Nanobody design against 3-hydroxyacyl-ACP dehydratase from Elusimicrobiaceae

Target sequence: MSLETALKNCFTGRRENRFLYLIPPGFPAFEGHFPGNPLLPAVCQTGLCADALSRQEGKPLEISAVARAKFMRPVLPGAQVQITLTPRPDGKTLCELADPISGQKFSQIIVQVKERV

Starting nanobody, numbered sequentially like the target: QVKLQESGGGLVQPGESLTLSCAVSVRLFGDWALGWYRQAPGKQREMVASILSSGSMFYLDSVKGRFTVSRDNTKNTVKLQMNSLKPEDTAIYYCNAFGFEGDYARNYWGQGTQVTVSS

Folding the sequences together gives this model.
Amino acid sequence: MSLETALKNCFTGRRENRFLYLIPPGFPAFEGHFPGNPLLPAVCQTGLCADALSRQEGKPLEISAVARAKFMRPVLPGAQVQITLTPRPDGKTLCELADPISGQKFSQIIVQVKERV
Amino acid sequence: QVKLQESGGGLVQPGESLTLSCAVSVRLFGDWALGWYRQAPGKQREMVASILSSGSMFYLDSVKGRFTVSRDNTKNTVKLQMNSLKPEDTAIYYCNAFGFEGDYARNYWGQGTQVTVSS
Repeated sequence: MSLETALKNCFTGRRENRFLYLIPPGFPAFEGHFPGNPLLPAVCQTGLCADALSRQEGKPLEISAVARAKFMRPVLPGAQVQITLTPRPDGKTLCELADPISGQKFSQIIVQVKERV
Repeated sequence: QVKLQESGGGLVQPGESLTLSCAVSVRLFGDWALGWYRQAPGKQREMVASILSSGSMFYLDSVKGRFTVSRDNTKNTVKLQMNSLKPEDTAIYYCNAFGFEGDYARNYWGQGTQVTVSS
């Protein structure tokens, strides 16, 4: 199973520009990242952003660039994650990852996407 | 009012099995992520198993091959089959439903059921 498919399978729901995901304790990307201290890699967080954008736009999108990323809290095994998508004037998208219940922020990622051919 | 009602906990010997069951009264049950969490004394609550609306199932590494989560969307229940129980599995087990209720993300929790595996 590809990492992209595994990320898509974590999706649990959407309301407008907010997308919920559940990151299970056995999620493949935790293996080796890092022993004794499992954290969701940055590439998985941008992958979730691409999945949320693809769902919002109704077509397959992939990340063509990451303009900025700020990581405030690690995403741990079992985490519940809400992604909020905000369009920017420059055509990029701000993706905010947070705990949907507490509001505590995991990351803020500014991405540019392109349609997958 | 949303209710999650666990049953099936108890005291067992190592190597024995238990089935936990949870009746969940959320609207549109099939849209919710369902899970089982546990908390041992002095430890943080941890996700043991989850089953998403898609049917995808996930497990804590220490219970893989021994525990099986399932859901019945007609009876609005989620179950945890626990085989080959070990003293390390001793904890209060909580049922959880996670999803949108209207415009709000919600976590609903059961009261918990004690599972004790004698040492």

All structures and outcomes here come from computational prediction, and none has been measured in a laboratory.

1. Problem: The binder's CDR2 residue Ser54 only grazes the target's Asn9. What does Ser54→Asp do? Solution: It is predicted to bind far more weakly. Asp54 makes no lasting contact, so its charge may be poorly accommodated, though the contacts do not explain so large a loss.

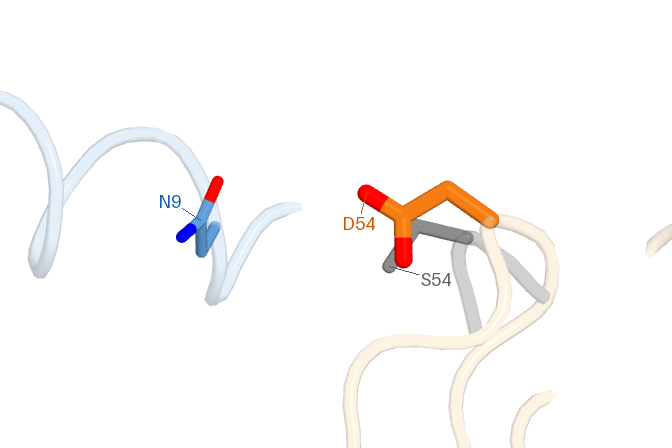
Ser54→Asp beside target Asn9, with the old side chain gray, the new one orange and target residues blue. Dashes in these pictures mark polar contacts in a single prediction; the discussion ignores those that don't recur across predictions.

2. Problem: In CDR3, Phe98 lies against target Leu20, Gln80 and Pro100. How does Phe98→Glu fare? Solution: The edit is predicted to weaken binding greatly, and no reliable complex emerges. A carboxylate is probably a poor substitute for a ring on this largely nonpolar patch.

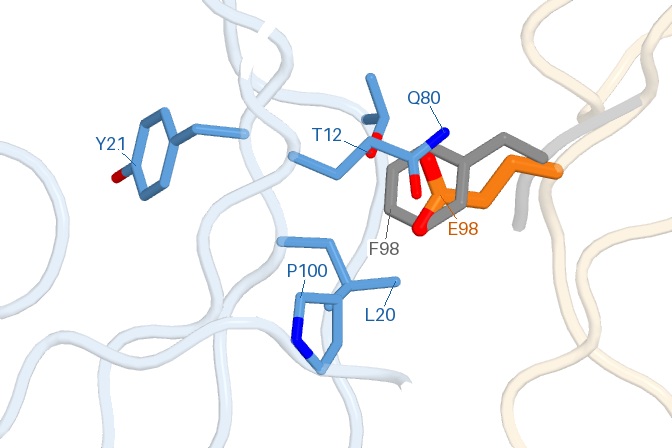
Phe98→Glu, overlaid on the earlier pose, near target Leu20, Gln80 and Pro100.

3. Problem: Phe98→His puts a different ring against the same three target residues. What follows? Solution: This is expected to hurt badly, leaving the binder's placement uncertain. Histidine is smaller and more polar, which suggests that a ring alone is not enough.

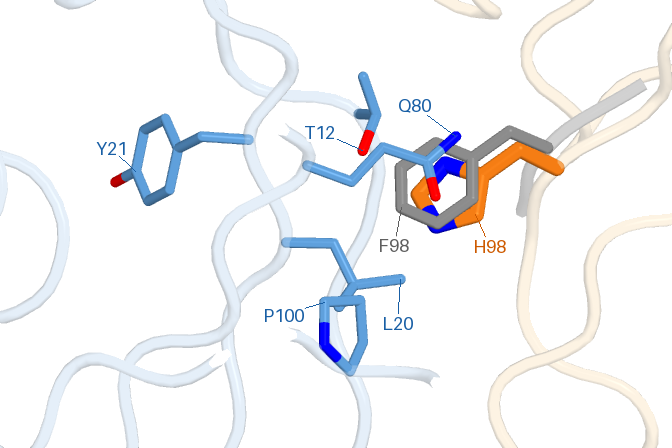
Phe98→His near target Leu20, Gln80 and Pro100.

4. Problem: Gly99 in CDR3 just brushes target Leu20. What is the effect of Gly99→Glu? Solution: The candidate is predicted to bind much more weakly, with no dependable pose. The loop may need glycine's flexibility or small size, or a charge may be unwelcome beside leucine.

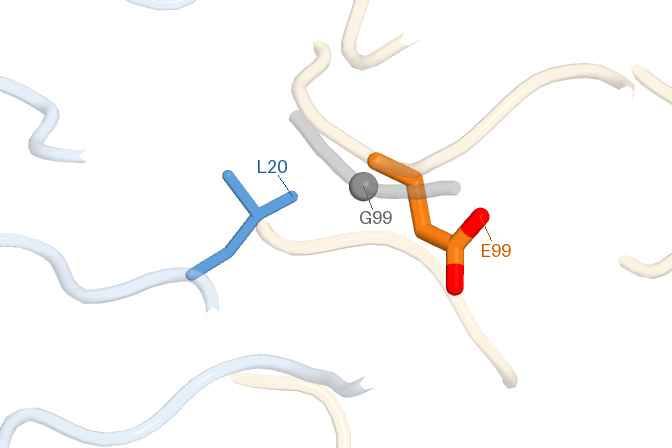
Gly99→Glu beside target Leu20.

5. Problem: Phe58 in CDR2 rests on Pro24, in a target loop. What comes of adding a hydroxyl with Phe58→Tyr? Solution: The edit is predicted to strengthen binding and is carried forward. Tyr58 keeps Pro24 and also reaches target Gly26 and Phe27, while the binder's Ser54 and Ser56 gain hydrogen bonds to the target's Asn9, Ser54 through that residue's backbone. The longer side chain may seat CDR2 more snugly.

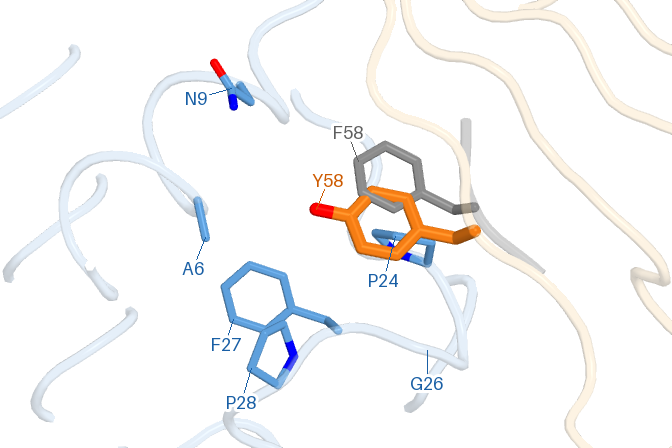
Phe58→Tyr with target Asn9, Pro24, Gly26 and Phe27.

6. Problem: The CDR3 residue Phe100 covers Gly13, Arg14, Arg15, Arg18 and Leu20 on the target's strands. How does Phe100→Trp compare? Solution: Predicted binding is about the same, so Phe100 stays. Tryptophan keeps all five contacts and hydrogen-bonds to the backbone of target Gly13. Either ring seems to suit this surface, where arginine side chains can lie against an aromatic face.

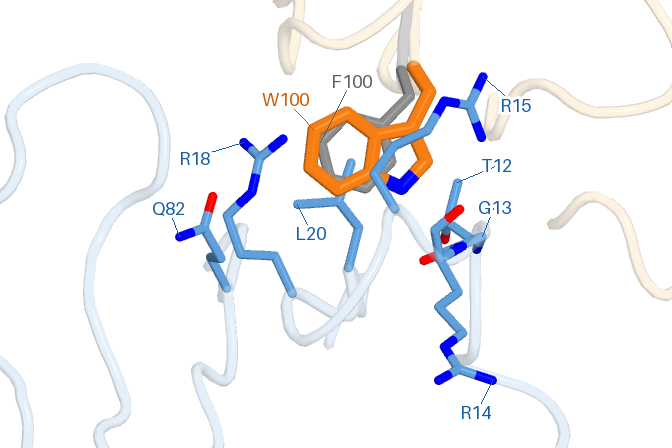
Phe100→Trp with target Gly13, Arg14, Arg15, Arg18 and Leu20.

7. Problem: Asp103 in CDR3 has a backbone hydrogen bond with target Arg18. What does Asp103→Gln change? Solution: It is expected neither to help nor to hurt, and is not kept. Gln103 retains that bond, adds another to Arg18 and leans on target Arg15. The negative charge appears dispensable.

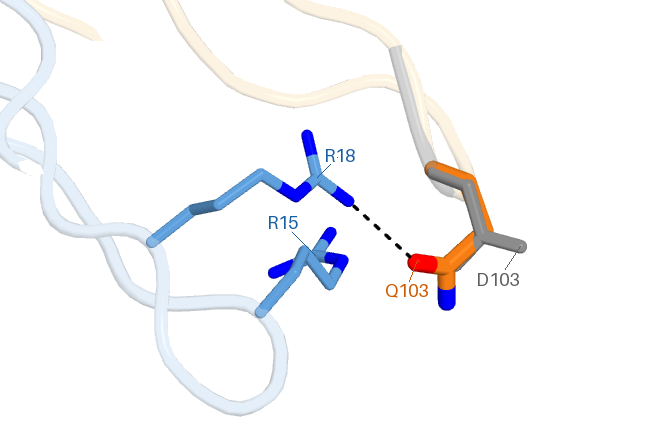
Asp103→Gln with target Arg15 and Arg18.

8. Problem: Phe100→Val replaces the ring over the target's Gly13, Leu20 and three arginines with a branched aliphatic group. What happens? Solution: The edit is predicted to impair binding severely, and the binder cannot be placed reliably. Valine is hydrophobic but probably too small to span this surface.

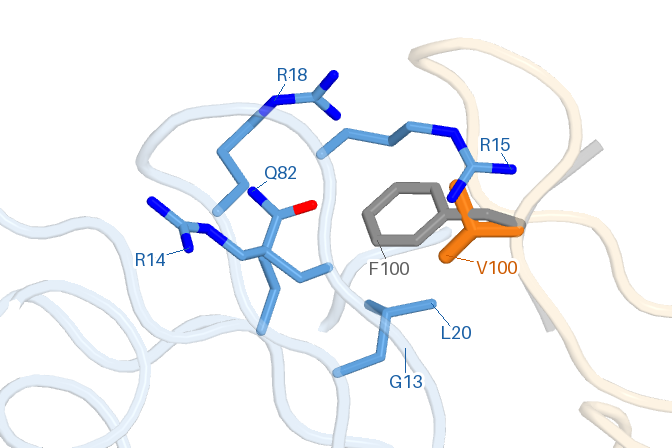
Phe100→Val, overlaid on the earlier pose, near target Gly13, Arg15, Arg18 and Leu20.

9. Problem: What about Phe100→Lys, which brings a long, charged chain to those same target residues? Solution: It is predicted to bind far more weakly, without a trustworthy pose. Lysine lacks a flat face, and the neighboring arginines likely repel it.

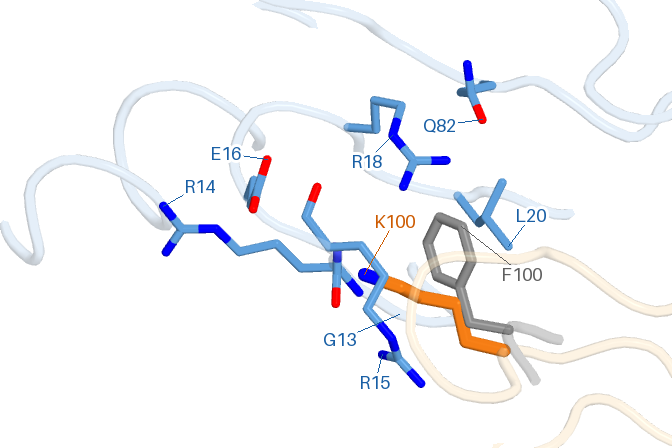
Phe100→Lys, overlaid on the earlier pose, near target Arg14, Arg15 and Arg18.

10. Problem: Leu52 in CDR2 sits against target Cys10 and Leu22. How does Leu52→Met fare? Solution: This candidate is predicted to bind more tightly and becomes the best design so far. Met52 touches the same two residues. The binder's Ser56 now nestles against target Asn9 and its Tyr58 against target Pro25, although Ser54 loses its hydrogen bond. Flexible, unbranched methionine may fit this nonpolar spot better.

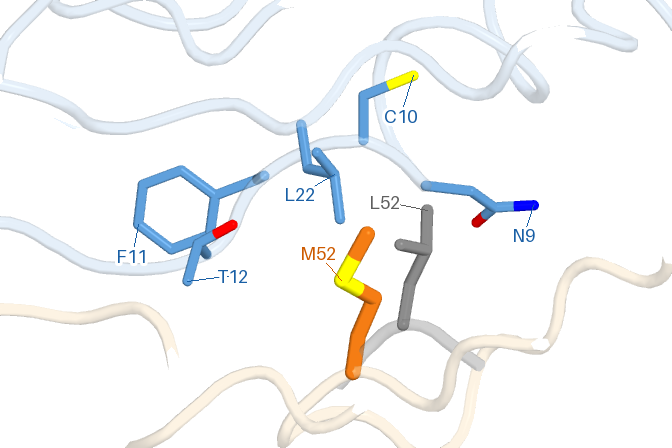
Leu52→Met with target Cys10 and Leu22.

11. Problem: Tyr58 touches target Pro24 and Pro25, and Phe100 covers the arginine patch. The binder's Gly102 and Asp103 have backbone hydrogen bonds with target Arg15 and Arg18, respectively. What do Tyr58→Phe, Phe100→Ser, Gly102→Asn and Asp103→Glu do together? Solution: They are expected to hurt greatly, and no convincing complex forms. Losing the ring at 100 is a plausible cause, given candidates 8 and 9, but no edit is isolated.

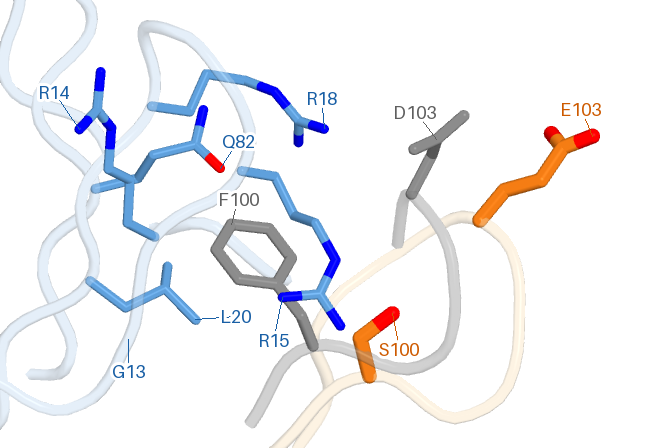
Phe100→Ser and Asp103→Glu, overlaid on the earlier pose, near target Arg15, Arg18 and Leu20.

12. Problem: Ser56 hydrogen-bonds to target Asn9, and Phe98 now touches target Thr12 as well as Leu20, Gln80 and Pro100. The binder's Phe100 and Asp103 both meet target Arg18. What results from Ser56→Lys, Phe98→Ser, Phe100→Tyr and Asp103→Lys? Solution: The set is predicted to weaken binding sharply, leaving the pose unresolved. Removing the ring at 98 or placing lysine near arginines could be responsible, so tyrosine at 100 cannot be judged.

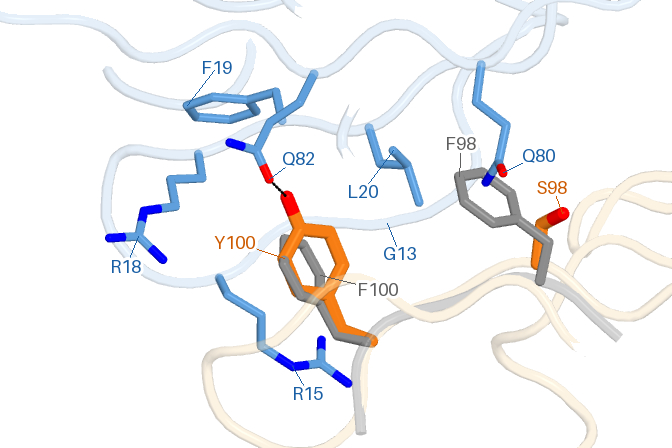
Phe100→Tyr and Phe98→Ser near target Arg15, Arg18, Leu20 and Gln80.

13. Problem: Phe98→Gln offers a neutral amide where the ring meets target Thr12, Leu20, Gln80 and Pro100. What is the outcome? Solution: The candidate is predicted to bind much more weakly. Gln98 touches only target Leu22 and Gln80, and the binder's Ser56 lets go of target Asn9. New contacts from framework Tyr37 and Met47 to target Gly78, and from CDR3 Arg106 to target Gln80, do not compensate. Nonpolar coverage of Leu20 and Pro100 probably matters more.

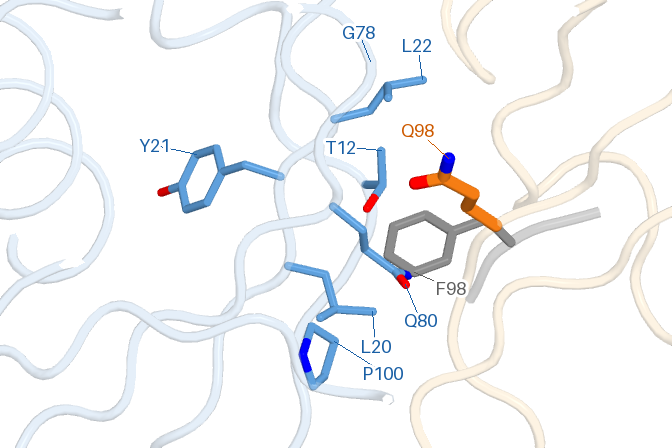
Phe98→Gln with target Leu20, Leu22, Gln80 and Pro100.

14. Problem: Met52 contacts target Cys10 and Leu22, and Ser56 bonds to target Asn9, while Glu101 and Tyr104 in CDR3 have no stable partners. How do Met52→Ser, Ser56→Ala, Glu101→Asp and Tyr104→Glu fare? Solution: Together they are predicted to impair binding. Ser52 merely skims target Asn9 and Phe11, Ala56 touches Asn9 without a hydrogen bond, and the binder's Tyr58 leaves target Pro25. Asp101 and Glu104 find no partners. Lost packing at 52 may contribute, but the edits cannot be separated.

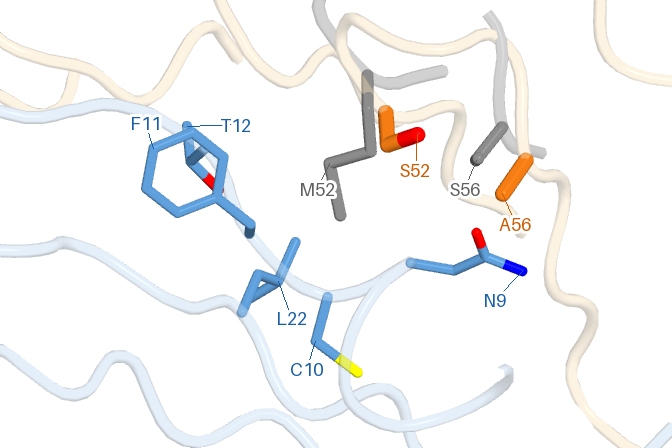
Met52→Ser and Ser56→Ala with target Asn9, Cys10, Phe11 and Leu22.

15. Problem: Asp31 in CDR1 and Ser50 in CDR2 lightly touch target Thr12 and Leu22, respectively, while the binder's Phe98 and Phe100 share target Leu20. What follows from Asp31→Ala, Ser50→Gly, Phe98→Trp and Phe100→Thr? Solution: The combination is expected to hurt severely and yields no reliable pose. Threonine at 100 may be too small, as valine seems to be, so tryptophan at 98 remains an open question.

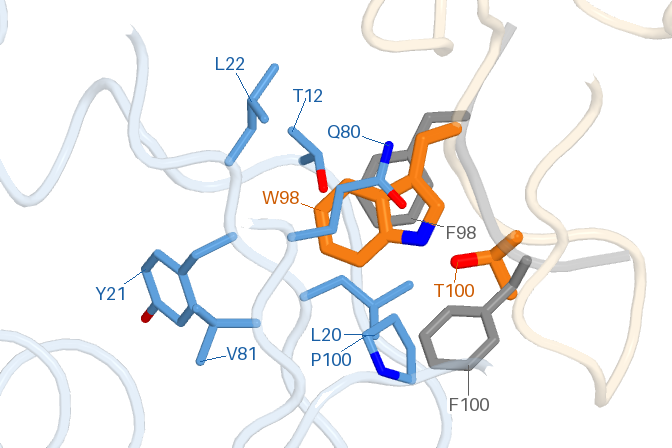
Phe98→Trp and Phe100→Thr near target Thr12, Leu20, Gln80 and Pro100.

16. Problem: Ser53 in CDR2 makes only glancing contact with target Thr12. What does Ser53→Ile do? Solution: Predicted binding is essentially unchanged, and Ser53 stays. Ile53 settles against Thr12, and the binder's Met47, Leu60 and Asn107 gain contacts with target Gly78, Pro25 and Gln80, respectively, while Tyr58 loses Pro25. There seems to be room for a larger nonpolar group, with little benefit by itself.

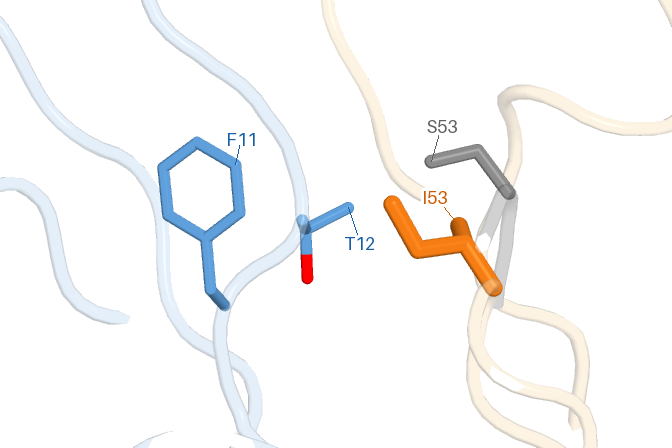
Ser53→Ile with target Phe11 and Thr12.

17. Problem: Ser53 grazes target Thr12, Ser56 bonds to target Asn9, Met57 in CDR2 has no lasting contact, and Phe100 covers the arginine patch. What do Ser53→Ile, Ser56→Ala, Met57→Ala and Phe100→Trp do together? Solution: They are predicted to improve binding, and all four are carried forward. Ile53 lies against target Phe11 and Thr12, Ala56 still touches Asn9, and Ala57 stays clear. Trp100 adds its hydrogen bond to the backbone of target Gly13. The binder's Met47 gains target Pro24 and Gly78, and Met52 gains Asn9, while Tyr58 loses Pro25. Ile53 and Trp100 each made little difference alone, so small effects may add up, or the alanines may contribute.

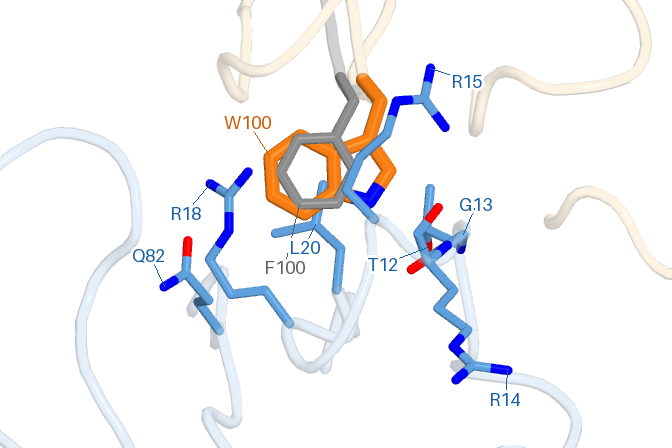
Phe100→Trp with target Gly13, Arg14, Arg15, Arg18 and Leu20.

18. Problem: Asp103 still has its backbone hydrogen bond with target Arg18. What comes of lengthening it with Asp103→Glu? Solution: Predicted binding holds about level, so Asp103 remains. Glu103 keeps the bond and adds a salt bridge to Arg18. Aspartate, glutamine and glutamate behave alike, suggesting that the shared backbone bond counts for more than these side chains.

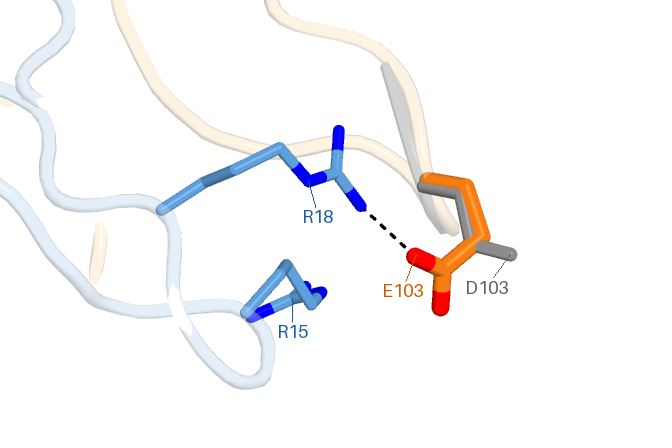
Asp103→Glu with target Arg15 and Arg18.

The best design overall is candidate 17, which carries Leu52→Met, Ser53→Ile, Ser56→Ala, Met57→Ala, Phe58→Tyr and Phe100→Trp. It is predicted to bind far more tightly than the starting nanobody, with a confidently modelled interface.

Final sequence: QVKLQESGGGLVQPGESLTLSCAVSVRLFGDWALGWYRQAPGKQREMVASIMISGAAYYLDSVKGRFTVSRDNTKNTVKLQMNSLKPEDTAIYYCNAFGWEGDYARNYWGQGTQVTVSS

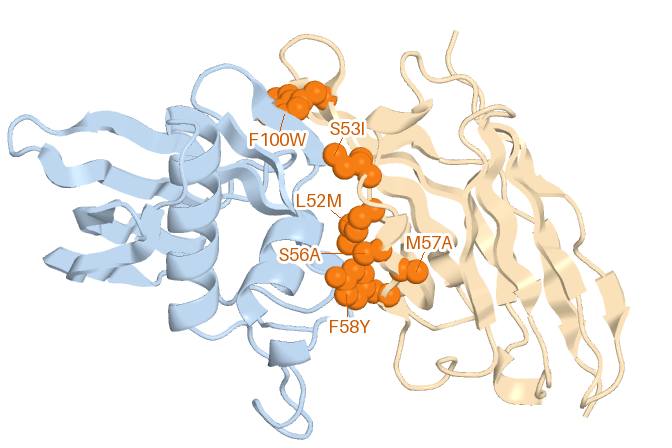
The final complex, with the target pale blue, the binder pale orange and side chains that differ from the start as orange spheres.

For this target, the predictions favor two large aromatic residues in CDR3, on either side of Gly99. Position 98 does best with phenylalanine over target Leu20, Gln80 and Pro100, and position 100 with phenylalanine or tryptophan across target Gly13, Arg14, Arg15, Arg18 and Leu20. Binder positions 102 and 103 hold target Arg15 and Arg18 through backbone hydrogen bonds, and extra side-chain bonds at 103 bring no clear predicted gain.

In CDR2, the predictions favor methionine at 52 against target Leu22 and tyrosine at 58 against target Pro24, supported by framework Met47. Isoleucine at 53 and alanines at 56 and 57 are favored only as a group with Trp100. They argue against polar or charged replacements at 98, valine or lysine at 100, glutamate at 99 and aspartate at 54.